Researcher: The target is an SRPBCC domain-containing protein from Nisaea: MTLTFLKSPRGADPVVVEGRFKVPPERLFRAWTTPEDLLNWFGGDNMLETAKVDLRTGGSWHFTFEEKDGTRDVLHGEYLEVEAPSRLVFSWRHHKLTEAGRGEDTPASEVTLTFEADGEETFMRLVHRHVESEGSRSNIGGGWEASFSKIRALVEETATETAPLETA

The starting nanobody, numbered sequentially along its chain, is: EVQLVESGGGLVQAGGSLRLSCAASGFTVGDKSNGWYRQAPGKQRVVVASINRRGRTFYANSVKGRFTISRDNAKNTVYLQMNSLKPEDTAVYYCARFDVRPWEYYPSWGQGTQVTVSS

Backbone model:
């Protein structure tokens, strides 16, 4: 409970995930908005093939995940608010692509990210609203919790790490 | 029913090695992403290593070069080889299974196995 990234009860609406990271807000904002970083942390446990980002209010984002059989899952949305480096709000939809064509999108849900500097750390908070079913909210909560762990592993440097992190 | 059973933990001196095993049932390990997480007292559970269904691996920077994740599909088992162990590696280690889709991403966890590294 108090020692996890996931703060909301499983299946609750909204899903709330938060944590503290030993990096400035700009680094976390870049992790969420740069295709290279997204492919590293978001794509690690997933079959993410492409990440496209048009980072502006009204711009779109588009991730494609390939299946074994050549079908693809598409996760996409629109940036509703872009306030670098402290705030990012985007819509969240999913559909399948097959040889038969584009499937129907899920109903839109909405993700709000905030990054608040606190000394040498940044408090990152994610609120995911309007996910329709309890099962889906539980799954998404687990996914965001795992994502926060991956983001920490990507952005925080250790004494044994010599490869530089890429910066804009 | 999905089950993950960790084994291989214990007490080891710094510089030593342990191999953790995660026996899986209810799914085929090669069809999912699998990972090892750890939780030290008073700390958040964090990723140590993962492997996706195409064999791509991810390692936390703190263990890179020392730990190796692998799996044996014939035994339906995921492994974590831990070399050059340090006291800061002391934690409960959990095996996890993840779907490969974030919108259906609900990890299944084992019960955990204690690893204690003494000076």
């Amino acid at each position: 409970m108090t020692l996890t990234f996931l703060k909301s009860p499983r299946g609750a609406d909204p899903v709330v995930v938060e944590g503290r990271f030993k990096v400035p807000p700009e680094r976390l904002f870049r992790a969420w908005t740069t295709p290279e970083d997204l492919l590293n942390w978001f794509g690690g446990d997933n079959m993410l093939e492409t990440a496209k980002v048009d980072l502006r209010t009204g711009g779109s984002w588009h991730f494609t995940f390939e299946e074994k059989d050549g079908t693809r899952d598409v996760l996409h949305g629109e940036y509703l608010e872009v306030e670098a480096p402290s705030r990012l709000v985007f819509s969240w939809r999913h559909h399948k692509l097959t040889e038969a064509g584009r499937g129907e999108d899920t109903p839109a849900s909405e993700v709000t990210l905030t990054f608040e500097a606190d000394g040498e750390e940044t408090f990152m908070r994610l609120v995911h609203r309007h996910v329709e079913s309890e099962g889906s909210r539980s799954n998404i909560g687990g996914g965001w919790e795992a994502s926060f762990s991956k983001i920490r592993a990507l952005v925080e440097e250790t004494a044994t790490e010599t490869a530089p992190l890429e910066t804009a | 029913e999905v089950q993950l059973v960790e084994s291989g933990g214990g007490l080891v001196q710094a510089g030593g090695s342990l191999r953790l095993s995660c026996a899986a049932s209810g799914f085929t390990v090669g069809d999912k992403s699998n990972g090892w997480y750890r939780q030290a007292p008073g700390k958040q559970r964090v990723v140590v290593a993962s492997i996706n269904r195409r064999g791509r691996t991810f390692y936390a920077n703190s263990v890179k070069g020392r730990f190796t994740i692998s799996r044996d599909n014939a035994k339906n088992t995921v492994y974590l080889q831990m070399n050059s162990l340090k006291p800061e590696d002391t934690a409960v280690y959990y095996c996890a299974r993840f779907d490969v889709r974030p919108w259906e991403y609900y990890p299944s966890w084992g019960q955990g196995t204690q690893v204690t590294v003494s000076s």

Modeller: Structures and outcomes alike are computed, not measured, with each substitution judged by how a model scores the predicted interface.

Researcher: What do Val100 to Trp and Trp103 to Phe do in the binder's CDR3?

Modeller: They are predicted to stabilize the complex, and the variant becomes the incumbent. Val100 only grazes target Asn46, whereas Trp100 lies against Gly43, Phe65, Trp92 and Gly143. Phe103 keeps only target His94 among its predecessor's partners. Bulk moves along the loop, but neither substitution can be credited alone.

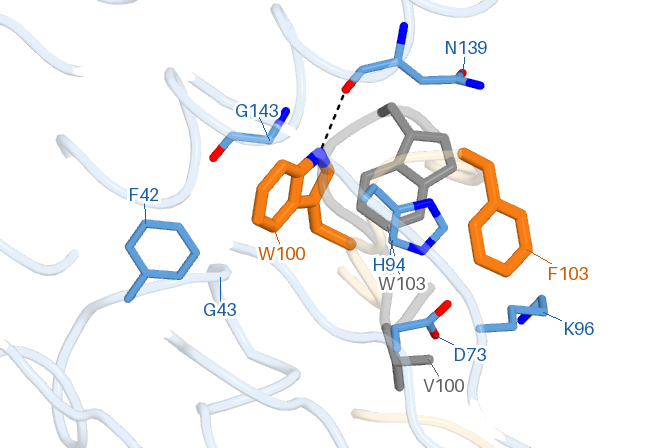
Val100 to Trp and Trp103 to Phe, overlaid with old side chains gray, new ones orange, and target residues including Gly43 and His94 blue. In every panel, a dashed line is a polar contact in that particular model; some don't hold up in repeat predictions, and the text doesn't count them.

Researcher: And Pro102 to Gly, in the same loop?

Modeller: It is inferior by the score. Proline's packing against target Leu75 gives way to backbone hydrogen bonds with Asn46 and Asp73, which may not repay the lost packing and rigidity.

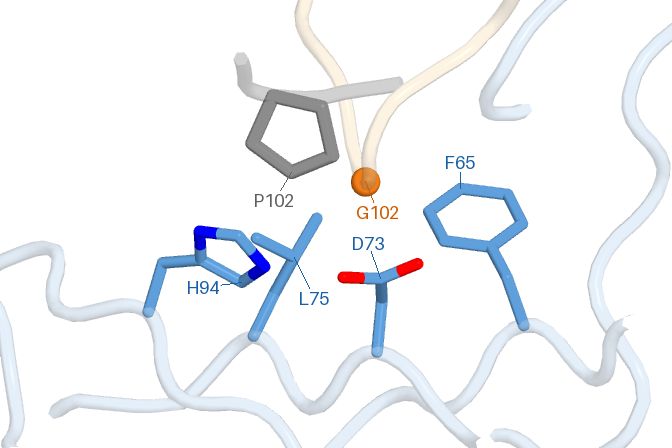
Pro102 to Gly, near target Asp73 and Leu75.

Researcher: What if Pro102 to Gly comes with Arg56 to Ser in CDR2?

Modeller: That is far inferior, with no reliable placement of the binder. Arg56 hydrogen-bonds to target Asn40 and the Leu39 backbone. Since glycine alone costs less, those bonds probably matter here.

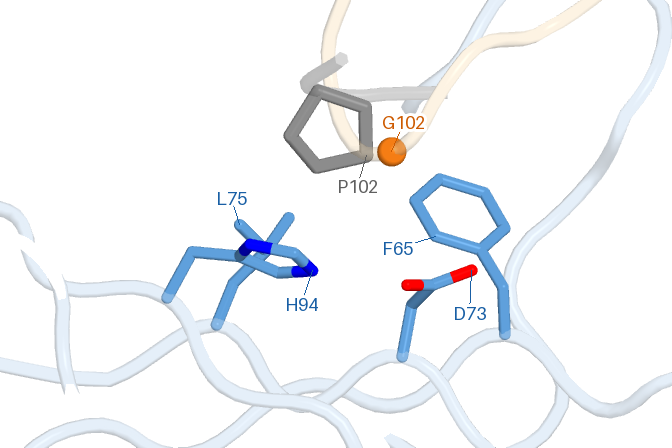
Pro102 to Gly, laid onto the earlier pose near target Asp73 and Leu75.

Researcher: How about Ser33 to Asp in CDR1 with Arg54 to Ser in CDR2?

Modeller: They are predicted to destabilize the complex greatly, leaving its geometry uncertain. Ser33 hydrogen-bonds to target Asn46 and the Asp45 backbone, while Arg54 pairs with Glu49. Adding negative charge and removing positive charge plausibly suits this acidic patch poorly.

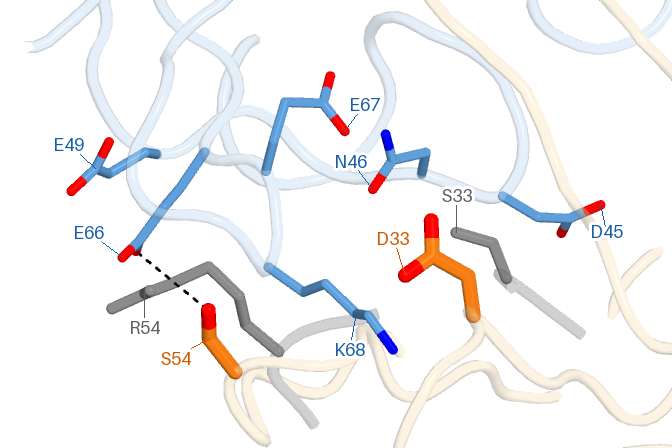
Ser33 to Asp and Arg54 to Ser, near target Asp45, Asn46 and Glu49.

Researcher: And Gly35 to Arg in CDR1 with Phe98 to Arg in CDR3?

Modeller: This step is far inferior by the score, and no dependable pose emerges. Both original residues sit by target Asp45. Despite their complementary charge, two arginines may be too crowded there.

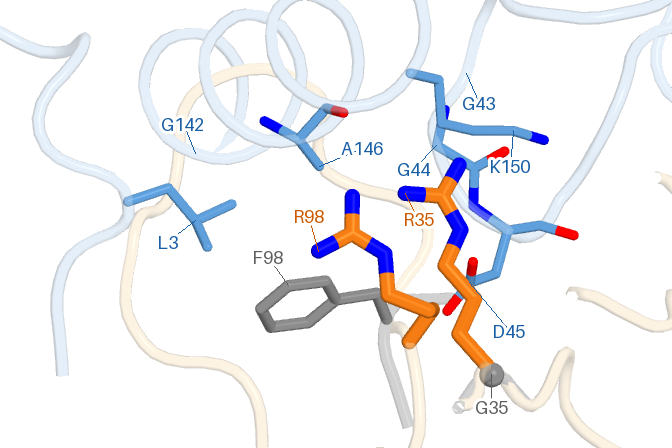
Gly35 to Arg and Phe98 to Arg, laid onto the earlier pose near target Asp45.

Researcher: What about Trp100 to Thr with Phe103 to Trp?

Modeller: The pair is predicted to destabilize the complex. Trp103 packs broadly, including against target Phe65, Leu75 and Trp92, but Thr100 has no lasting contact. Bulk seems more useful at binder position 100.

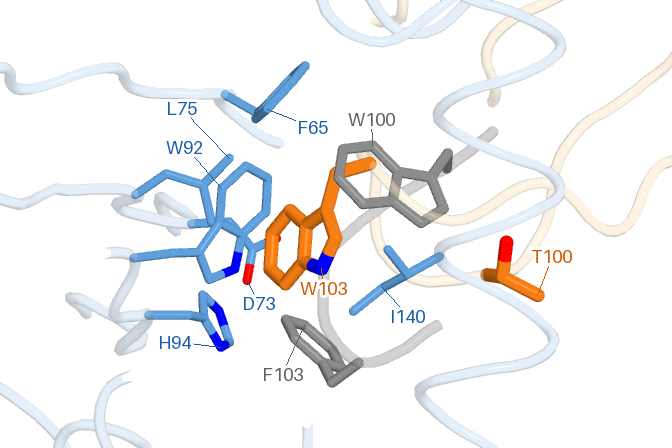
Trp100 to Thr and Phe103 to Trp, overlaid near target Phe65, Leu75 and Trp92.

Researcher: And Lys32 to Asp in CDR1 with Pro102 to Gly?

Modeller: This is superior by the score, and both join the incumbent. Lys32 has no steady partner, but Asp32 forms a salt bridge with target Lys68. The binder shifts, and Gly102 trades proline's packing for backbone hydrogen bonds to target Glu67 and Asp73. Glycine alone is unfavorable, so Asp32 makes the difference in this pairing, probably through its charge.

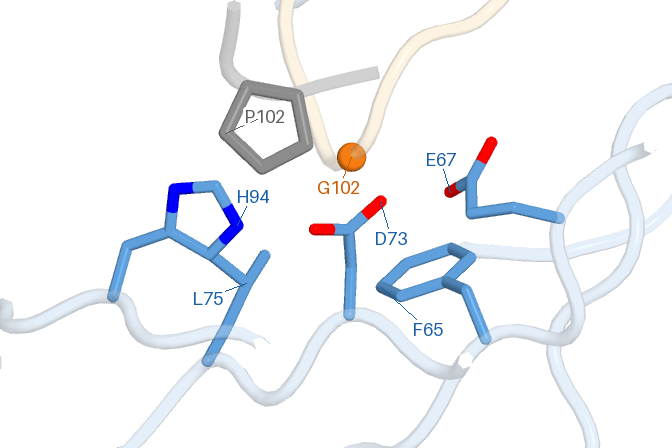
Pro102 to Gly, near target Glu67 and Asp73.

Researcher: What follows from Ser50 to Gln in CDR2 with Trp100 to Lys?

Modeller: They are predicted to destabilize the complex. Ser50 rests against target Asp45, and Gln50 hydrogen-bonds to both Asp45 and Lys150. In the shifted pose, however, Lys100 keeps only target Asn46, losing Asp45, Gly143 and Ala146. The missing ring may outweigh the new bonds.

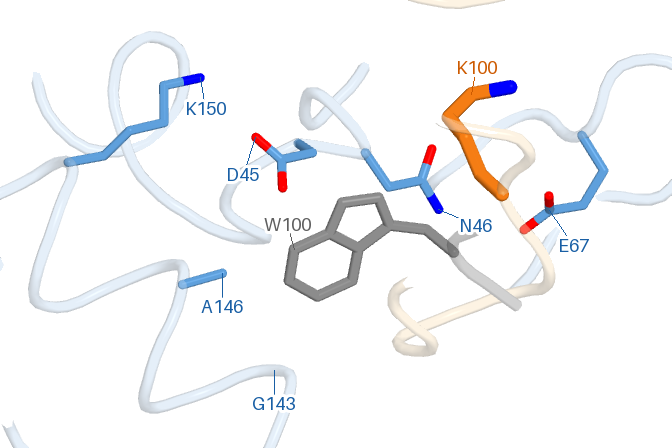
Trp100 to Lys, near target Asn46, Gly143 and Ala146.

Researcher: And Asp32 to Thr with Phe98 to Tyr?

Modeller: The result is far inferior. Tyr98 lies against target Asp45 as phenylalanine does, but Thr32 loses the salt bridge to Lys68 and the binder moves. That fits a need for the charge, though tyrosine may contribute.

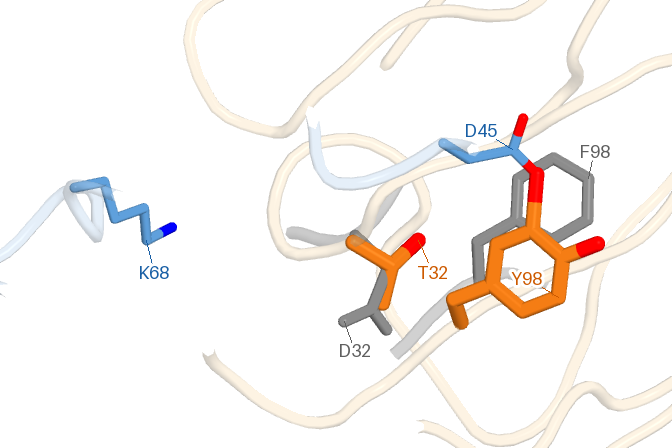
Asp32 to Thr and Phe98 to Tyr, near target Asp45 and Lys68.

Researcher: What about Phe58 to Ala in CDR2 with Asp99 to Tyr in CDR3?

Modeller: A large destabilization is predicted. Phe58's packing against target Asn40 and Ala153 disappears, as does Asp99's salt bridge to Lys68. The pose changes, and neither replacement finds a steady partner.

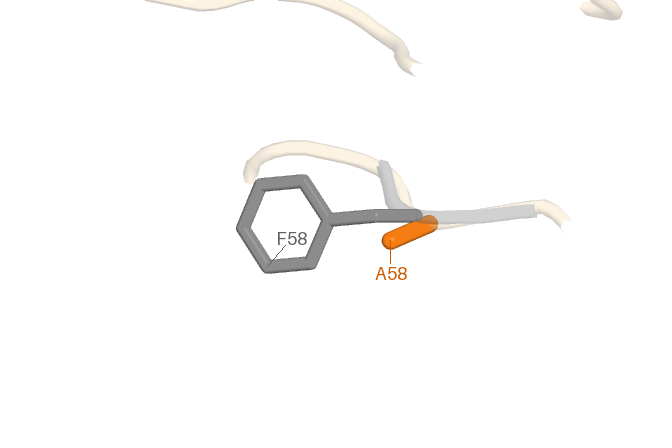
Phe58 to Ala, overlaid, with no target residue close enough to draw.

Researcher: And Arg101 to Glu alone, in CDR3?

Modeller: It is far inferior by the score. Both side chains only brush target Glu67 and Asp73, so direct contacts explain little. Longer-range repulsion from those acids is a plausible cause.

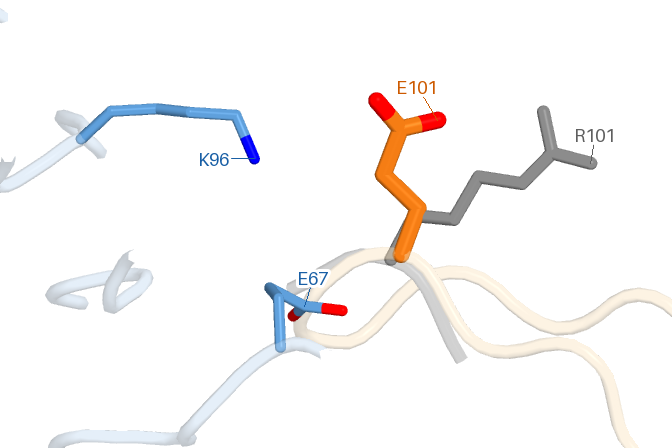
Arg101 to Glu, near target Glu67 and Lys96.

Researcher: How does Trp100 to Asp fare with Phe103 to Trp?

Modeller: The pair is predicted to destabilize the complex greatly. Asp100 gives up tryptophan's packing and sits near the like charge of target Glu67. The incumbent's Phe103 nestles among target Phe42, Leu75, Trp92, Ile140 and Trp144, whereas Trp103, in a shifted pose, meets only Asn139. Either loss could matter.

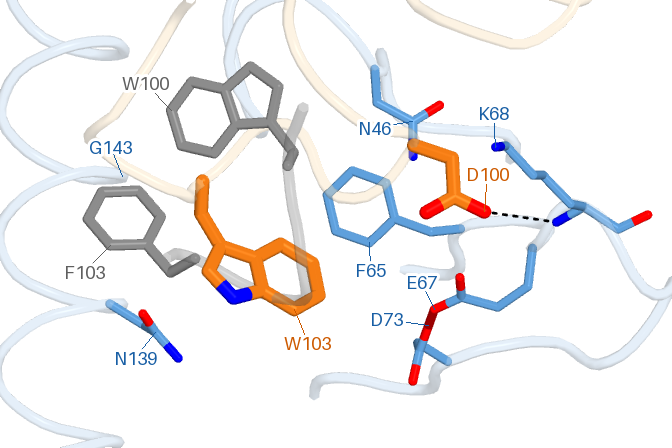
Trp100 to Asp and Phe103 to Trp, overlaid near target Glu67 and Asn139.

Researcher: And Tyr106 to Thr, further along CDR3?

Modeller: That step is far inferior. Threonine keeps the hydrogen bond to target Asn139 but not the packing against it, suggesting that the ring matters beyond carrying a hydroxyl.

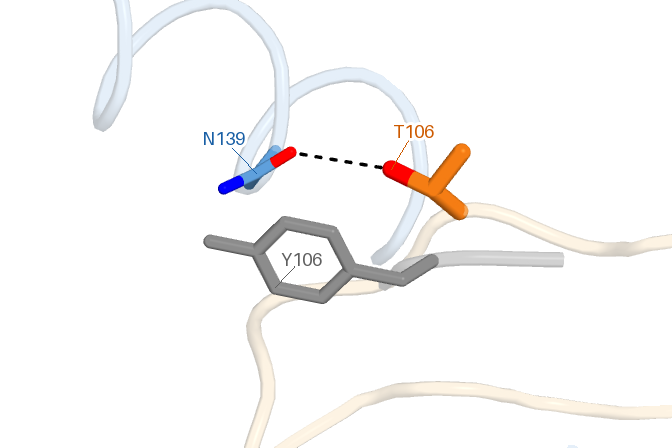
Tyr106 to Thr, beside target Asn139.

Researcher: What does Phe58 to Ile do?

Modeller: It is predicted to destabilize the complex strongly. Isoleucine still touches target Asn40 but loses Ala153. Being hydrophobic is apparently not enough without the ring's reach.

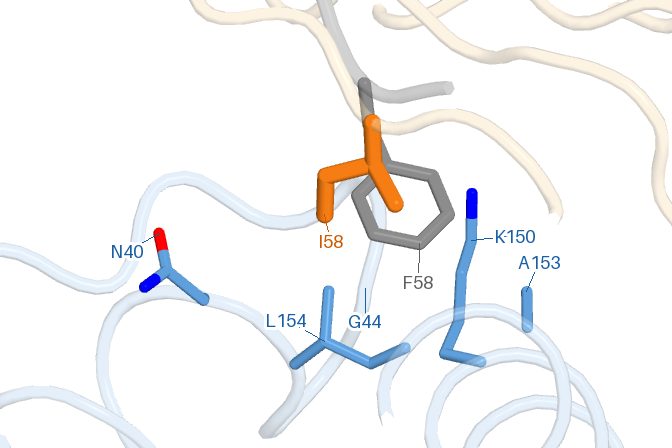
Phe58 to Ile, near target Asn40 and Ala153.

Researcher: And Gly102 to Arg with Glu104 to Leu, both in CDR3?

Modeller: They are far inferior by the score. Arg102 loses glycine's backbone bonds to target Glu67 and Asp73. Leu104 exchanges a hydrogen bond with target Ser136 for packing against Trp92 and Gly143. The binder shifts and its Asp32 salt bridge breaks, so the new packing seems a poor trade.

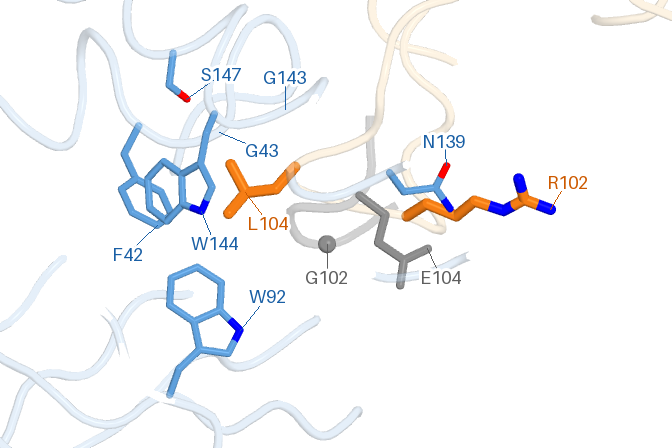
Gly102 to Arg and Glu104 to Leu, near target Trp92 and Gly143.

Researcher: What about Asn52 to His in CDR2 with Tyr105 to Asn in CDR3?

Modeller: The prediction is a large destabilization. His52 stays against target Met47 but loses the hydrogen bond to the Asn46 backbone. Asn105 keeps the backbone bond to target Asn139 but no longer covers Gly143 and Ala146. The two effects cannot be separated.

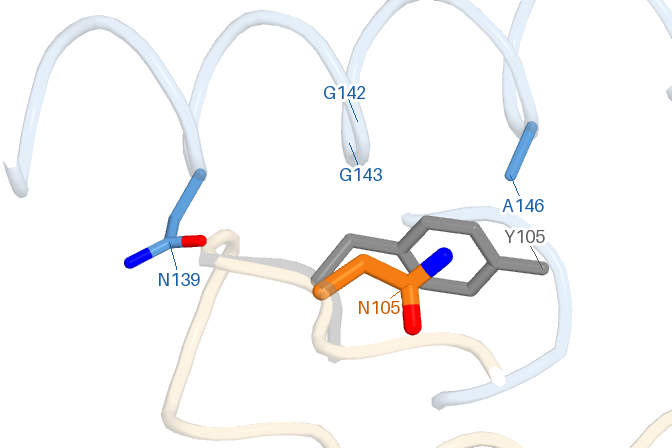
Tyr105 to Asn, near target Asn139, Gly143 and Ala146.

Researcher: And Phe98 to Asp?

Modeller: It is predicted to stabilize the complex and enters the incumbent. Packing against target Asp45 is replaced by a nearby like charge, which does not explain the gain. Binder Ser33 and Ser50 now hydrogen-bond to the Asp45 side chain, so the benefit may be indirect.

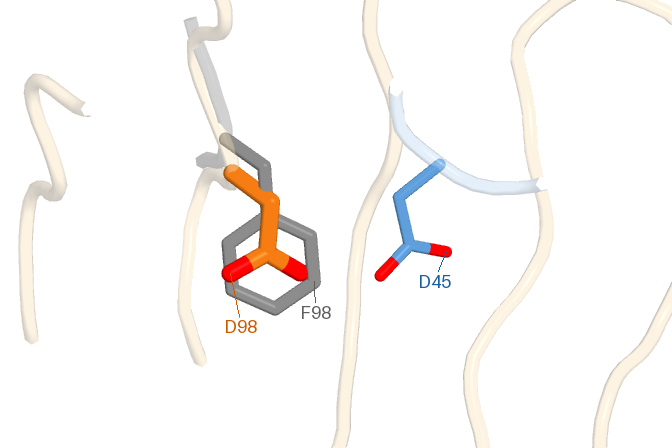
Phe98 to Asp, beside target Asp45.

Researcher: What about Arg97 to Tyr with Tyr105 to Thr, in CDR3?

Modeller: This is far inferior to the incumbent. Tyr97 removes a positive charge near target Lys68 but gains no steady contact. Thr105 keeps only target Gly142, losing Gly143, Ala146 and the backbone bond to Asn139. Again the ring appears useful, though it is not tested alone.

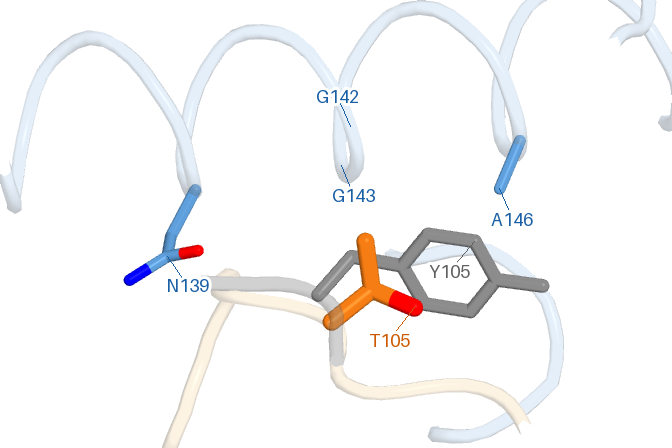
Tyr105 to Thr, near target Asn139, Gly142 and Ala146.

Researcher: Which design is best overall?

Modeller: It carries Lys32 to Asp, Phe98 to Asp, Val100 to Trp, Pro102 to Gly and Trp103 to Phe. It is far superior to the start by the score, with a confidently predicted interface: EVQLVESGGGLVQAGGSLRLSCAASGFTVGDDSNGWYRQAPGKQRVVVASINRRGRTFYANSVKGRFTISRDNAKNTVYLQMNSLKPEDTAVYYCARDDWRGFEYYPSWGQGTQVTVSS

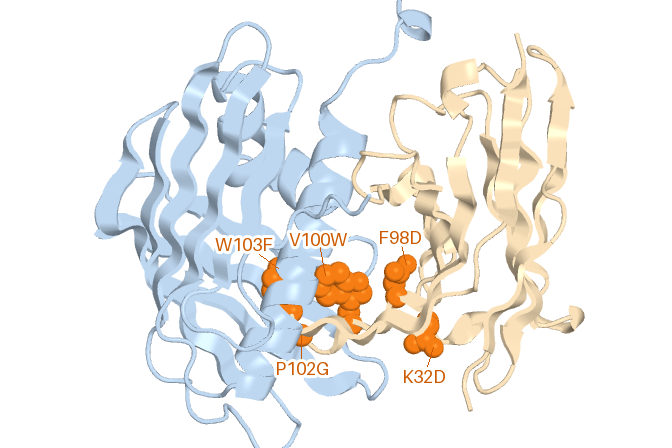
The final complex, target pale blue and binder pale orange, with side chains that differ from the start as orange spheres.

Researcher: What does this target want from a binder?

Modeller: The predictions favor aromatic residues in CDR3: Trp100 and Tyr105 over target Gly143 and Ala146, Phe103 in the hydrophobic pocket around Trp92, and Tyr106 against Asn139. In CDR2, they favor Phe58 reaching target Ala153. Around that core they prefer Asp32 opposite target Lys68, Gly102 when Asp32 accompanies it, Asp98, Arg101, and serines at binder positions 33 and 50 bonding to target Asp45.

They disfavor shrinking the rings at binder positions 58 and 106 and, on evidence from paired substitutions, 100 and 105. They also disfavor an acid at 101, and possibly at 33 or 100, although Asp98 shows that a nearby like charge does not settle the outcome.